# Fitting a nanobody to a helix-lined hollow on a BLUF domain

The site poses a mixed chemical problem: nonpolar side chains from helices and strands lie close to charged and hydrogen-bonding groups, so a binder must cover the former while accommodating the latter. The target is a BLUF domain-containing protein from Sphingomonadaceae, and the binder is a nanobody. Every structure described, and every gain, loss or lack of change, is computed rather than measured.

Target sequence: MLDRWFYISTSRLDETDAERHVGDIVAISVQRNRSLEVTGALLFTGRHFAQYIEGPPAAIAALQESILQDPRHQDIGTIACGSYPTRHFLTWSLGYAGPSRFVASKVEGALTDALKNRQGGAQALLHMLEQFAFPGSS

Starting nanobody: QVQLVESGGGLVQPGGSLRLSCAASGFTFSSYGMTWVRQAPGKGPEWIAVIYPGGSIFRTDSTKGRFTISRDNAKNTLYLQMTSLKPEDTALYYCAKEDGFFLVIDYRGPGTQVTVSS

Structure prediction before any mutation:
Amino acid sequence: MLDRWFYISTSRLDETDAERHVGDIVAISVQRNRSLEVTGALLFTGRHFAQYIEGPPAAIAALQESILQDPRHQDIGTIACGSYPTRHFLTWSLGYAGPSRFVASKVEGALTDALKNRQGGAQALLHMLEQFAFPGSS
Amino acid sequence: QVQLVESGGGLVQPGGSLRLSCAASGFTFSSYGMTWVRQAPGKGPEWIAVIYPGGSIFRTDSTKGRFTISRDNAKNTLYLQMTSLKPEDTALYYCAKEDGFFLVIDYRGPGTQVTVSS
Repeated sequence: MLDRWFYISTSRLDETDAERHVGDIVAISVQRNRSLEVTGALLFTGRHFAQYIEGPPAAIAALQESILQDPRHQDIGTIACGSYPTRHFLTWSLGYAGPSRFVASKVEGALTDALKNRQGGAQALLHMLEQFAFPGSS
Repeated sequence: QVQLVESGGGLVQPGGSLRLSCAASGFTFSSYGMTWVRQAPGKGPEWIAVIYPGGSIFRTDSTKGRFTISRDNAKNTLYLQMTSLKPEDTALYYCAKEDGFFLVIDYRGPGTQVTVSS
């Protein structure tokens, strides 16, 4: 059985810091998550983070503790969690949905729907994570 | 404010053993996951292992069974016990503070050199 955690948070990074960190973050985080057997996607919009992670229960619990303590974001809201027999993602990746105002507006709508637990909101946001973190995969 | 200082590197023969230490200050050591990373000349960084506050340990397959990560929260110190060392283990080894979903390079030490050679 695998655990999963899907959350949204408000970034404390300014746009300049986010761009500086992205390349280094991807290189090491991909290796760490592979070794932890964690798959999923992280989406950064310039203002918010949204992440879906799945994997062995001990790995998910350890990452969740670290993410909740990370000072680079706040107001963390869980969209979904639980135990599941199969994975949604094959690997782990990060996507950036800025700075386009039109794209950011569509993503912000999905964030709001998911946080308000509107029907289909979590699934729509998950689809957006997939599109931004794994472009061209579908 | 965050300071991490590695020590214990050196020249060692193949098959030998070495214990690396990372002295931490400027933060509440016992509250964070701690990570070892290495970088060989001409290669990108390689994540080795992490130990979390709850005691959970995760490690890369290439050093599994030969390297053991541990911590002493009373001494604010992270350790990497290396055995059965090979020439391909030659690298700069550094520790890093785990900061959630981003493994931030800015919270790392300057590293300690390990050289495995006849």

Numbering is sequential along each chain, not by an antibody scheme. In every contact described, the binder residue comes first and its target partners follow.

At the outset, CDR3 places Phe101 and Phe102 against target Leu42 and Phe49, while Glu98 forms a salt bridge with target Arg32. CDR2 rests on target Leu36, Ala59 and Ala62, and framework residues Pro45 and Trp47 lie against target Ile28.

## The CDR3 tip and its flanking loops

Round 1 puts leucine in place of Phe102 and glycine in place of Leu103. Phe102 contacts target Ile25, Leu42, Phe49 and Arg72, and Leu103 contacts Ile28. Predicted binding is reduced. The variant has no reliable pose, though lost nonpolar surface is a plausible cause.

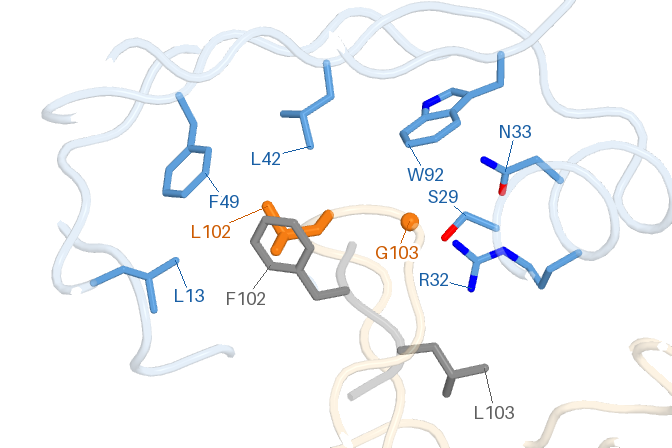
Leu102 and Gly103 near target Leu42, Phe49 and Trp92, with old side chains gray, new ones orange and target residues blue. Here and below, any dashes link polar atoms that lie close in one sampled model; the discussion ignores those that don't recur across predictions.

Round 2 tries tyrosine in place of Gly100, whose backbone hydrogen-bonds to target Arg32, and aspartate in place of both Phe101 and Phe102, which share Leu42 and Phe49. The variant is predicted to bind far more weakly. Its placement is uncertain, but burying two carboxylates in a nonpolar hollow is probably costly.

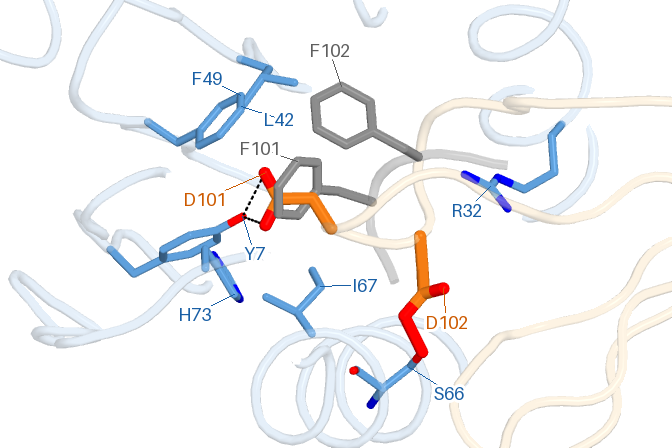
Aspartates at 101 and 102 beside target Arg32, Leu42 and Phe49.

Round 3 has proline in place of Tyr32, which grazes target Gln69 from CDR1, and isoleucine in place of both Phe58, on Leu36 and Ala59, and Leu103, on Ile28. It underperforms badly in silico. With three loops altered and no dependable pose, the cause is unresolved.

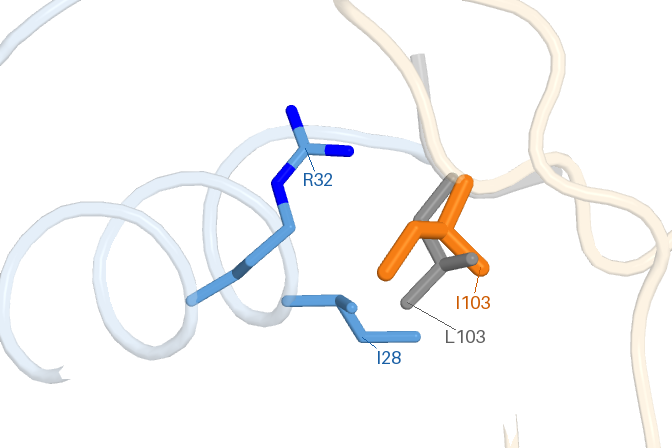
Isoleucine in place of Leu103, near target Ile28 and Arg32.

Round 4 puts methionine in place of Gly100, bonded to target Arg32, and isoleucine in place of Leu103, on Ile28. The pair is expected to hurt. Met100 reaches Gln51 and Ile67 but lacks the Arg32 bond, while Ile103 keeps Ile28. Although binder Tyr107 gains Arg72, Phe101 loses Ile67, Phe102 loses Leu42 and Ile105 loses Ile28, suggesting a displaced loop.

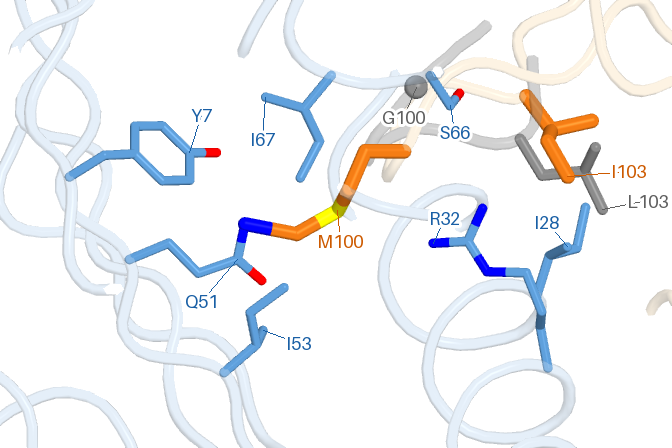
New Met100 and Ile103 among target Ile28, Gln51 and Ile67.

Round 5 combines glutamine in place of Tyr52, phenylalanine in place of Leu103 and tyrosine in place of Asp106. The originals touch target Ala62, Ile28 and, faintly, His21, respectively. Predicted binding is greatly reduced, and no trustworthy pose emerges to explain why.

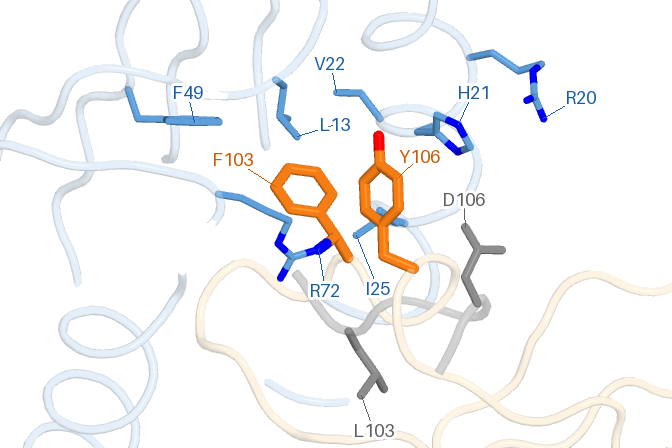
New Phe103 and Tyr106 near target Leu13, His21 and Ile25.

Round 6 puts leucine in place of Ser31, phenylalanine in place of Tyr32 and tyrosine in place of Phe58. The first two positions brush target Gln69, and the third rests on Leu36 and Ala59. The set is predicted to impair binding severely. The pose is uncertain; a hydroxyl may suit that nonpolar patch poorly, but the CDR1 substitutions could equally be responsible.

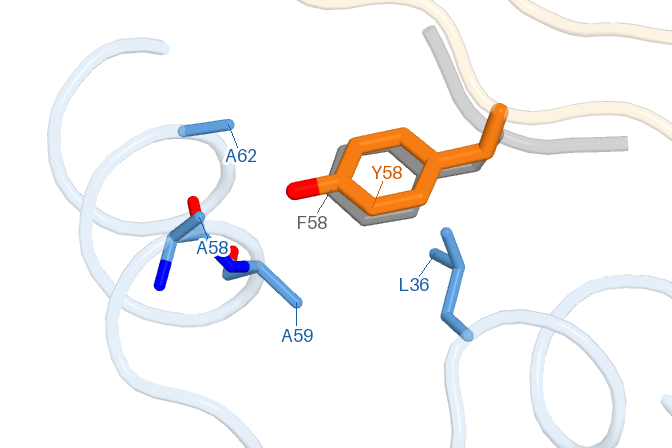
Tyrosine in place of Phe58, near target Leu36, Ala59 and Ala62.

Round 7 tests methionine in place of Tyr52, on target Ala62, with tryptophan in place of Phe102, among Ile25, Leu42, Phe49 and Arg72. The variant underperforms in silico. It cannot be placed reliably, so crowding by the larger ring is only a conjecture.

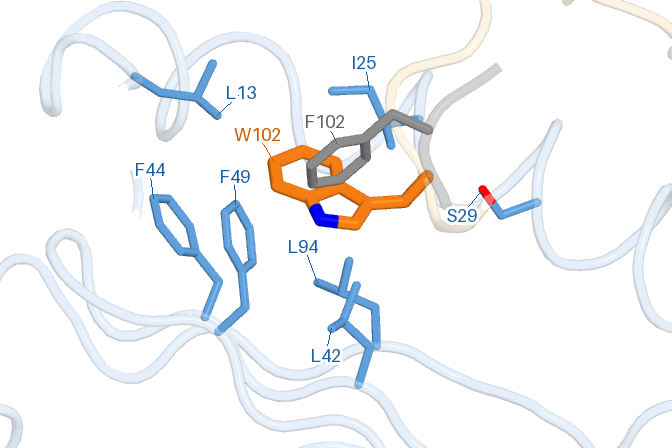
Tryptophan in place of Phe102, among target Ile25, Leu42 and Phe49.

Round 8 puts methionine in place of Phe101 and glutamine in place of Phe102, the two rings on target Leu42 and Phe49. Predicted binding is essentially unchanged, and the starting sequence remains the working design. Met101 contacts Phe49, Arg72 and His73 and makes a backbone hydrogen bond to Asp70. Gln102 hydrogen-bonds to Ser29 and Asn33 and touches Trp92. These polar contacts may offset the lost aromatic packing.

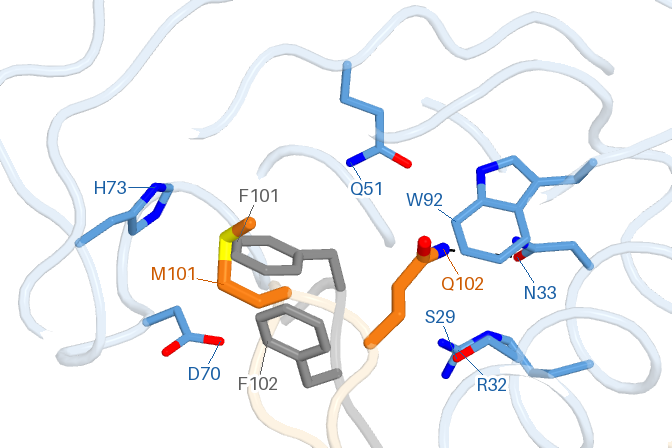
New Met101 and Gln102 near target Ser29, Asn33, Asp70 and Trp92.

## CDR2 and the surroundings of target Arg32

Round 9 puts methionine in place of Pro53, which has no stable contact, and tyrosine in place of Arg59, which skims target Ser35. Predicted binding is greatly improved, and both substitutions enter the working design. Met53 lies against Glu65, while Tyr59 still only skims Ser35. Binder Tyr52 and the Gly100 backbone also engage target Ser66. Closer contact with this helix is the likely benefit, although neither substitution is tested alone.

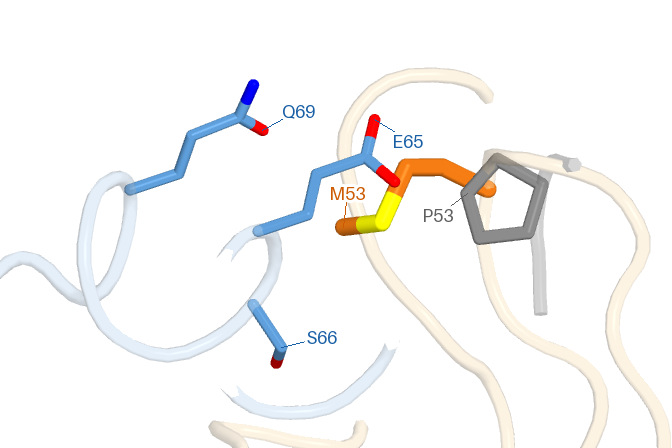
Methionine in place of Pro53, beside target Glu65, Ser66 and Gln69.

Round 10 has glutamine in place of Glu98, glutamate in place of Phe101 and phenylalanine in place of Leu103. These positions hold, respectively, the salt bridge to target Arg32, the packing around Leu42 and Phe49, and contacts with Ile28 and Ser29. The combination is expected to hurt considerably. Glu101 takes over the salt bridge but loses Phe49, Phe103 shifts to Leu13, His21 and Arg72, and Phe102 loses its packing against Arg72. The relocated ion pair probably cannot repay the cost of charge beside Leu42 and Ile67.

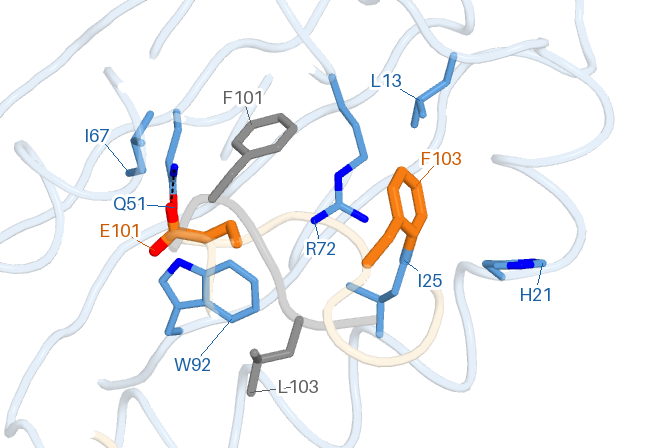
New Glu101 and Phe103 near target Leu13, His21, Gln51 and Ile67.

Round 11 puts phenylalanine in place of Tyr32, which grazes target Gln69, and proline in place of Phe102, which spans Leu13, Ile25, Leu42, Phe49 and Arg72. The variant is predicted to bind more weakly. Phe32 settles against Gln69, and Pro102 meets Ile25, Leu42 and Leu94. Backbone hydrogen bonds from binder positions 99 and 102 to Arg72, and from Gly100 to Arg32, disappear, perhaps without adequate replacement.

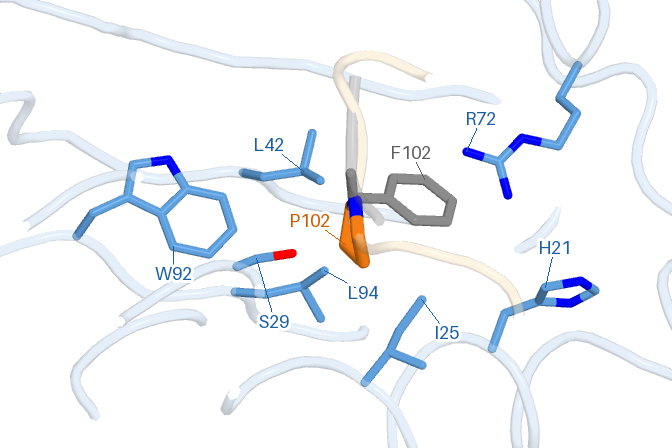
Proline in place of Phe102, near target Ile25, Leu42 and Leu94.

Round 12 combines leucine in place of Tyr52, arginine in place of Tyr59 and serine in place of Ile105. Tyr52 covers target Ala62 and Ser66, Tyr59 skims Ser35, and Ile105 touches Ile28. Predicted binding is sharply reduced. No pose is dependable, but thinner packing against two helices could be the cause.

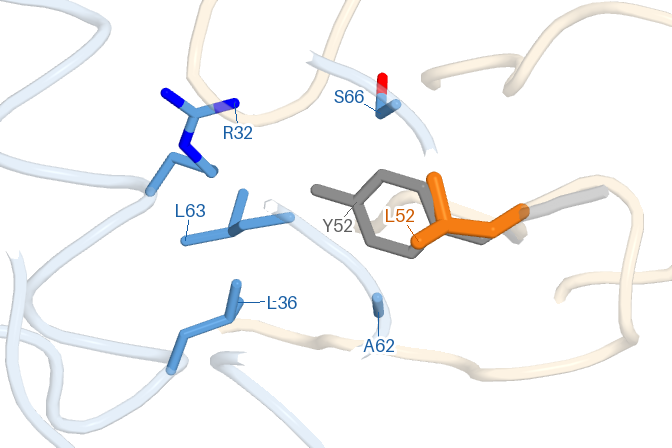
Leucine in place of Tyr52, overlaid on the earlier pose near target Arg32, Ala62 and Ser66.

Round 13 puts aspartate in place of Glu98, histidine in place of Gly100 and proline in place of Phe102. Glu98 pairs with target Arg32, the Gly100 backbone bonds to Arg32 and Ser66, and Phe102 occupies the hollow around Leu42 and Phe49. The variant outperforms the working design in silico and replaces it.

Asp98 keeps the salt bridge, His100 hydrogen-bonds to Ser66 and contacts Ile67 and Asp70, and Pro102 meets Ile25, Val26, Ser29 and Leu94. Binder Tyr32, Val37 and Pro45 gain Pro71, Ile28 and Asp24, respectively, while Phe101 leaves Ile67, Leu103 leaves Ile28 and Asp99 loses its backbone bond to Arg72. Given round 11, proline's value seems to depend on the substitutions accompanying it.

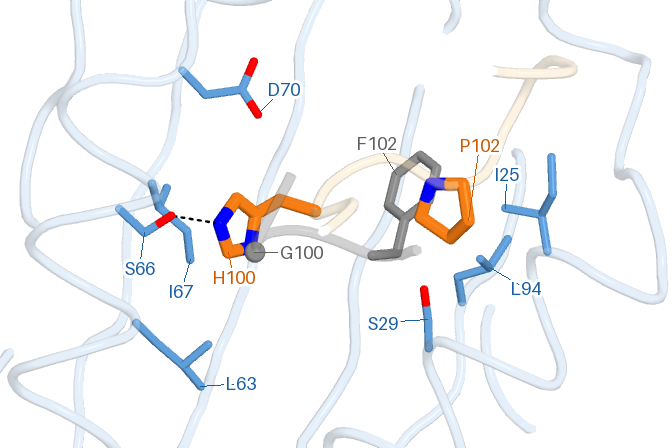
New His100 and Pro102 near target Ile25, Ser66, Asp70 and Leu94, with the old binder overlaid on the new pose.

## The nonpolar floor and helical rim

Round 14 tries methionine in place of Phe101, which contacts target Leu42, Phe49, Asp70, Arg72 and His73, and leucine in place of Pro102, on Ile25, Val26, Ser29 and Leu94. The pair is predicted to impair binding strongly. Met101 retains only Phe49 and His73, Leu102 touches Ile25, Phe49 and Leu94, and Leu103 loses Phe44. Methionine is tolerated in round 8, so this version of the loop may rely more on rigid residues.

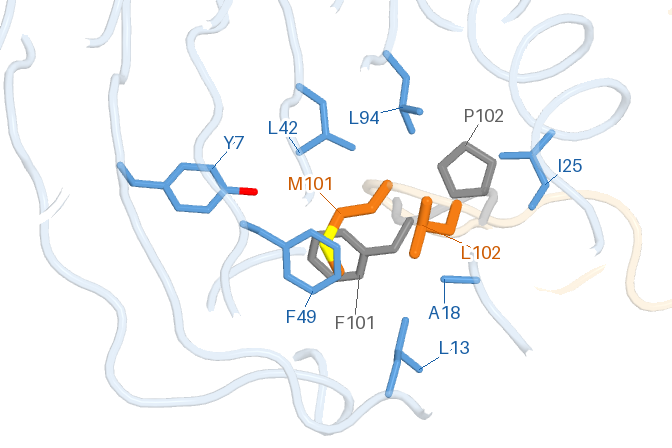
New Met101 and Leu102 among target Ile25, Leu42, Phe49 and Leu94.

Round 15 puts arginine in place of Tyr59, near target Ser35, and glycine in place of both His100 and Leu103. His100 engages Ser66, Ile67 and Asp70, while Leu103 now sits on Leu13, Phe44 and Phe49. The variant is predicted to bind much more weakly. Its pose is uncertain, but two glycines plausibly remove packing and loosen the loop.

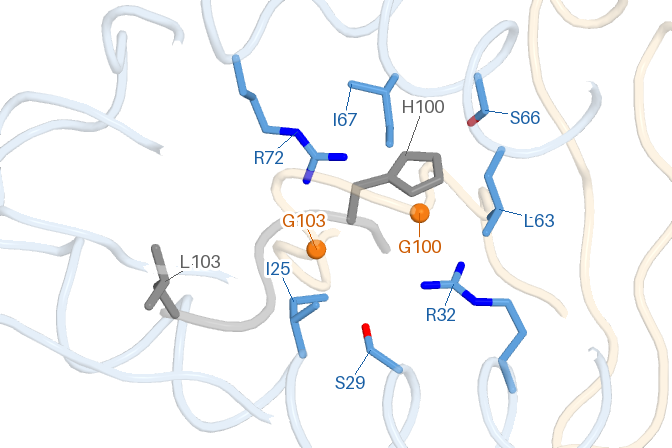
Glycines at 100 and 103, near target Ile25, Ser66 and Ile67.

Round 16 has glutamate in place of Gly54, which brushes target Glu65, and methionine in place of Phe58, on Leu36 and Ala59. It underperforms markedly in silico. Met58 keeps both partners and adds Ala62, but Glu54 presses against the like-charged Glu65. Despite new CDR3 contacts, Pro45 loses Asp24, Trp47 loses Ile28 and Tyr52 loses a hydrogen bond to Arg32. Charge repulsion is a likely contributor.

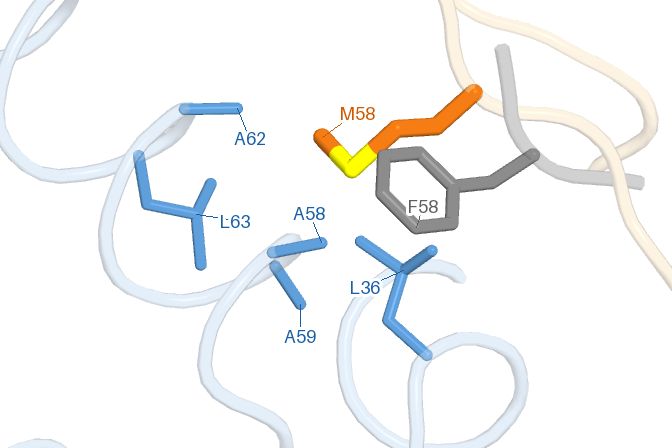
Methionine in place of Phe58, beside target Leu36, Ala59 and Ala62.

Round 17 puts leucine in place of Pro102, seated around target Ile25 and Leu94, and glycine in place of Leu103, on Leu13, Phe44 and Phe49. This is expected to hurt greatly. Leu102 moves to Leu13 and His21, Gly103 makes no lasting contact, and Phe101 loses Leu42, suggesting that the tip slips out of the hollow.

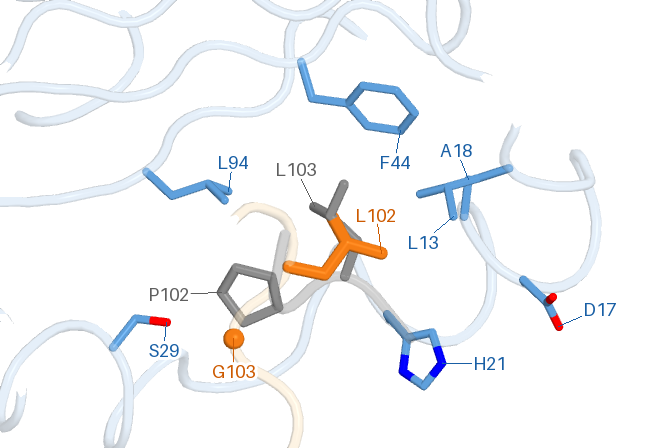
New Leu102 and Gly103 near target Leu13, His21 and Phe44.

Round 18 pairs proline in place of Met53, on target Glu65 and Ser66, with glycine in place of Leu103, on Leu13, Phe44 and Phe49. Predicted binding is steeply reduced. Pro53 only grazes Glu65, Gly103 scarcely reaches Leu13 and His21, and Tyr52 loses its bond to Arg32. Packing appears to suffer at both rim and floor.

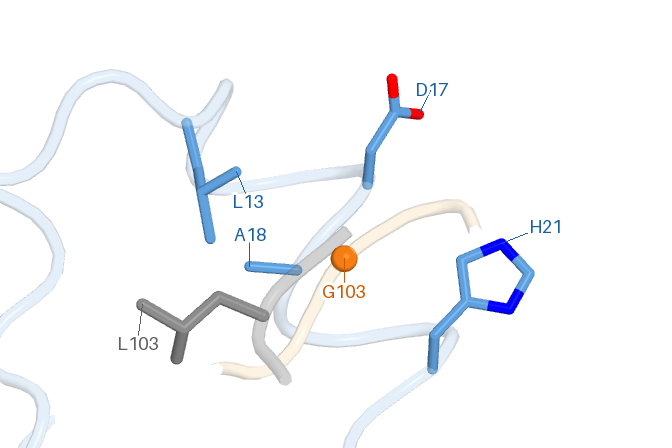
Glycine in place of Leu103 near target Leu13 and His21, with the old binder overlaid on the new pose.

## The whole interface

The best design comes from round 13 and carries Met53, Tyr59, Asp98, His100 and Pro102. It is predicted to bind far more tightly than the starting nanobody, with a confidently modelled interface.

Final sequence: QVQLVESGGGLVQPGGSLRLSCAASGFTFSSYGMTWVRQAPGKGPEWIAVIYMGGSIFYTDSTKGRFTISRDNAKNTLYLQMTSLKPEDTALYYCAKDDHFPLVIDYRGPGTQVTVSS

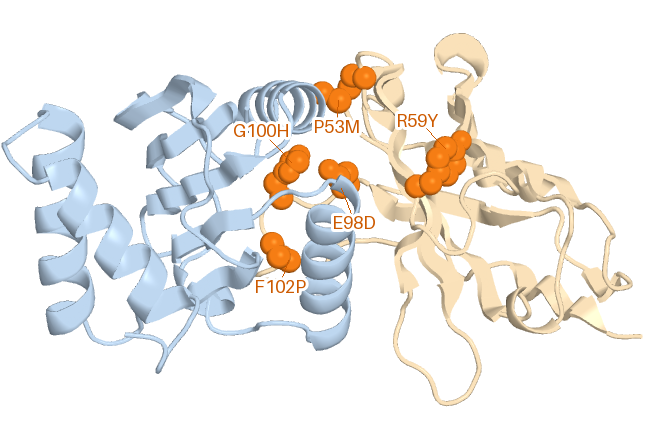
The final complex, with target pale blue, binder pale orange and substituted side chains as orange spheres.

The predictions favor a nonpolar CDR3 tip, with Phe101 on target Leu42 and Phe49, compact Pro102 against Ile25 and Leu94, and Leu103 on Leu13, Phe44 and Phe49. Beside it, they favor an acid at 98 for target Arg32 and histidine at 100 for Ser66, with Asp99 pairing with Arg72. Along the helices, binder Tyr52, Met53 and Phe58 supply broad, uncharged surfaces, supported by framework Val37, Pro45 and Trp47 around target Ile28.

The modelled outcomes argue against acids at 101 or opposite target Glu65, glycine at 103, and exchanging the aromatics at 52 and 58. Every round changes several residues, so these preferences apply most securely in combination.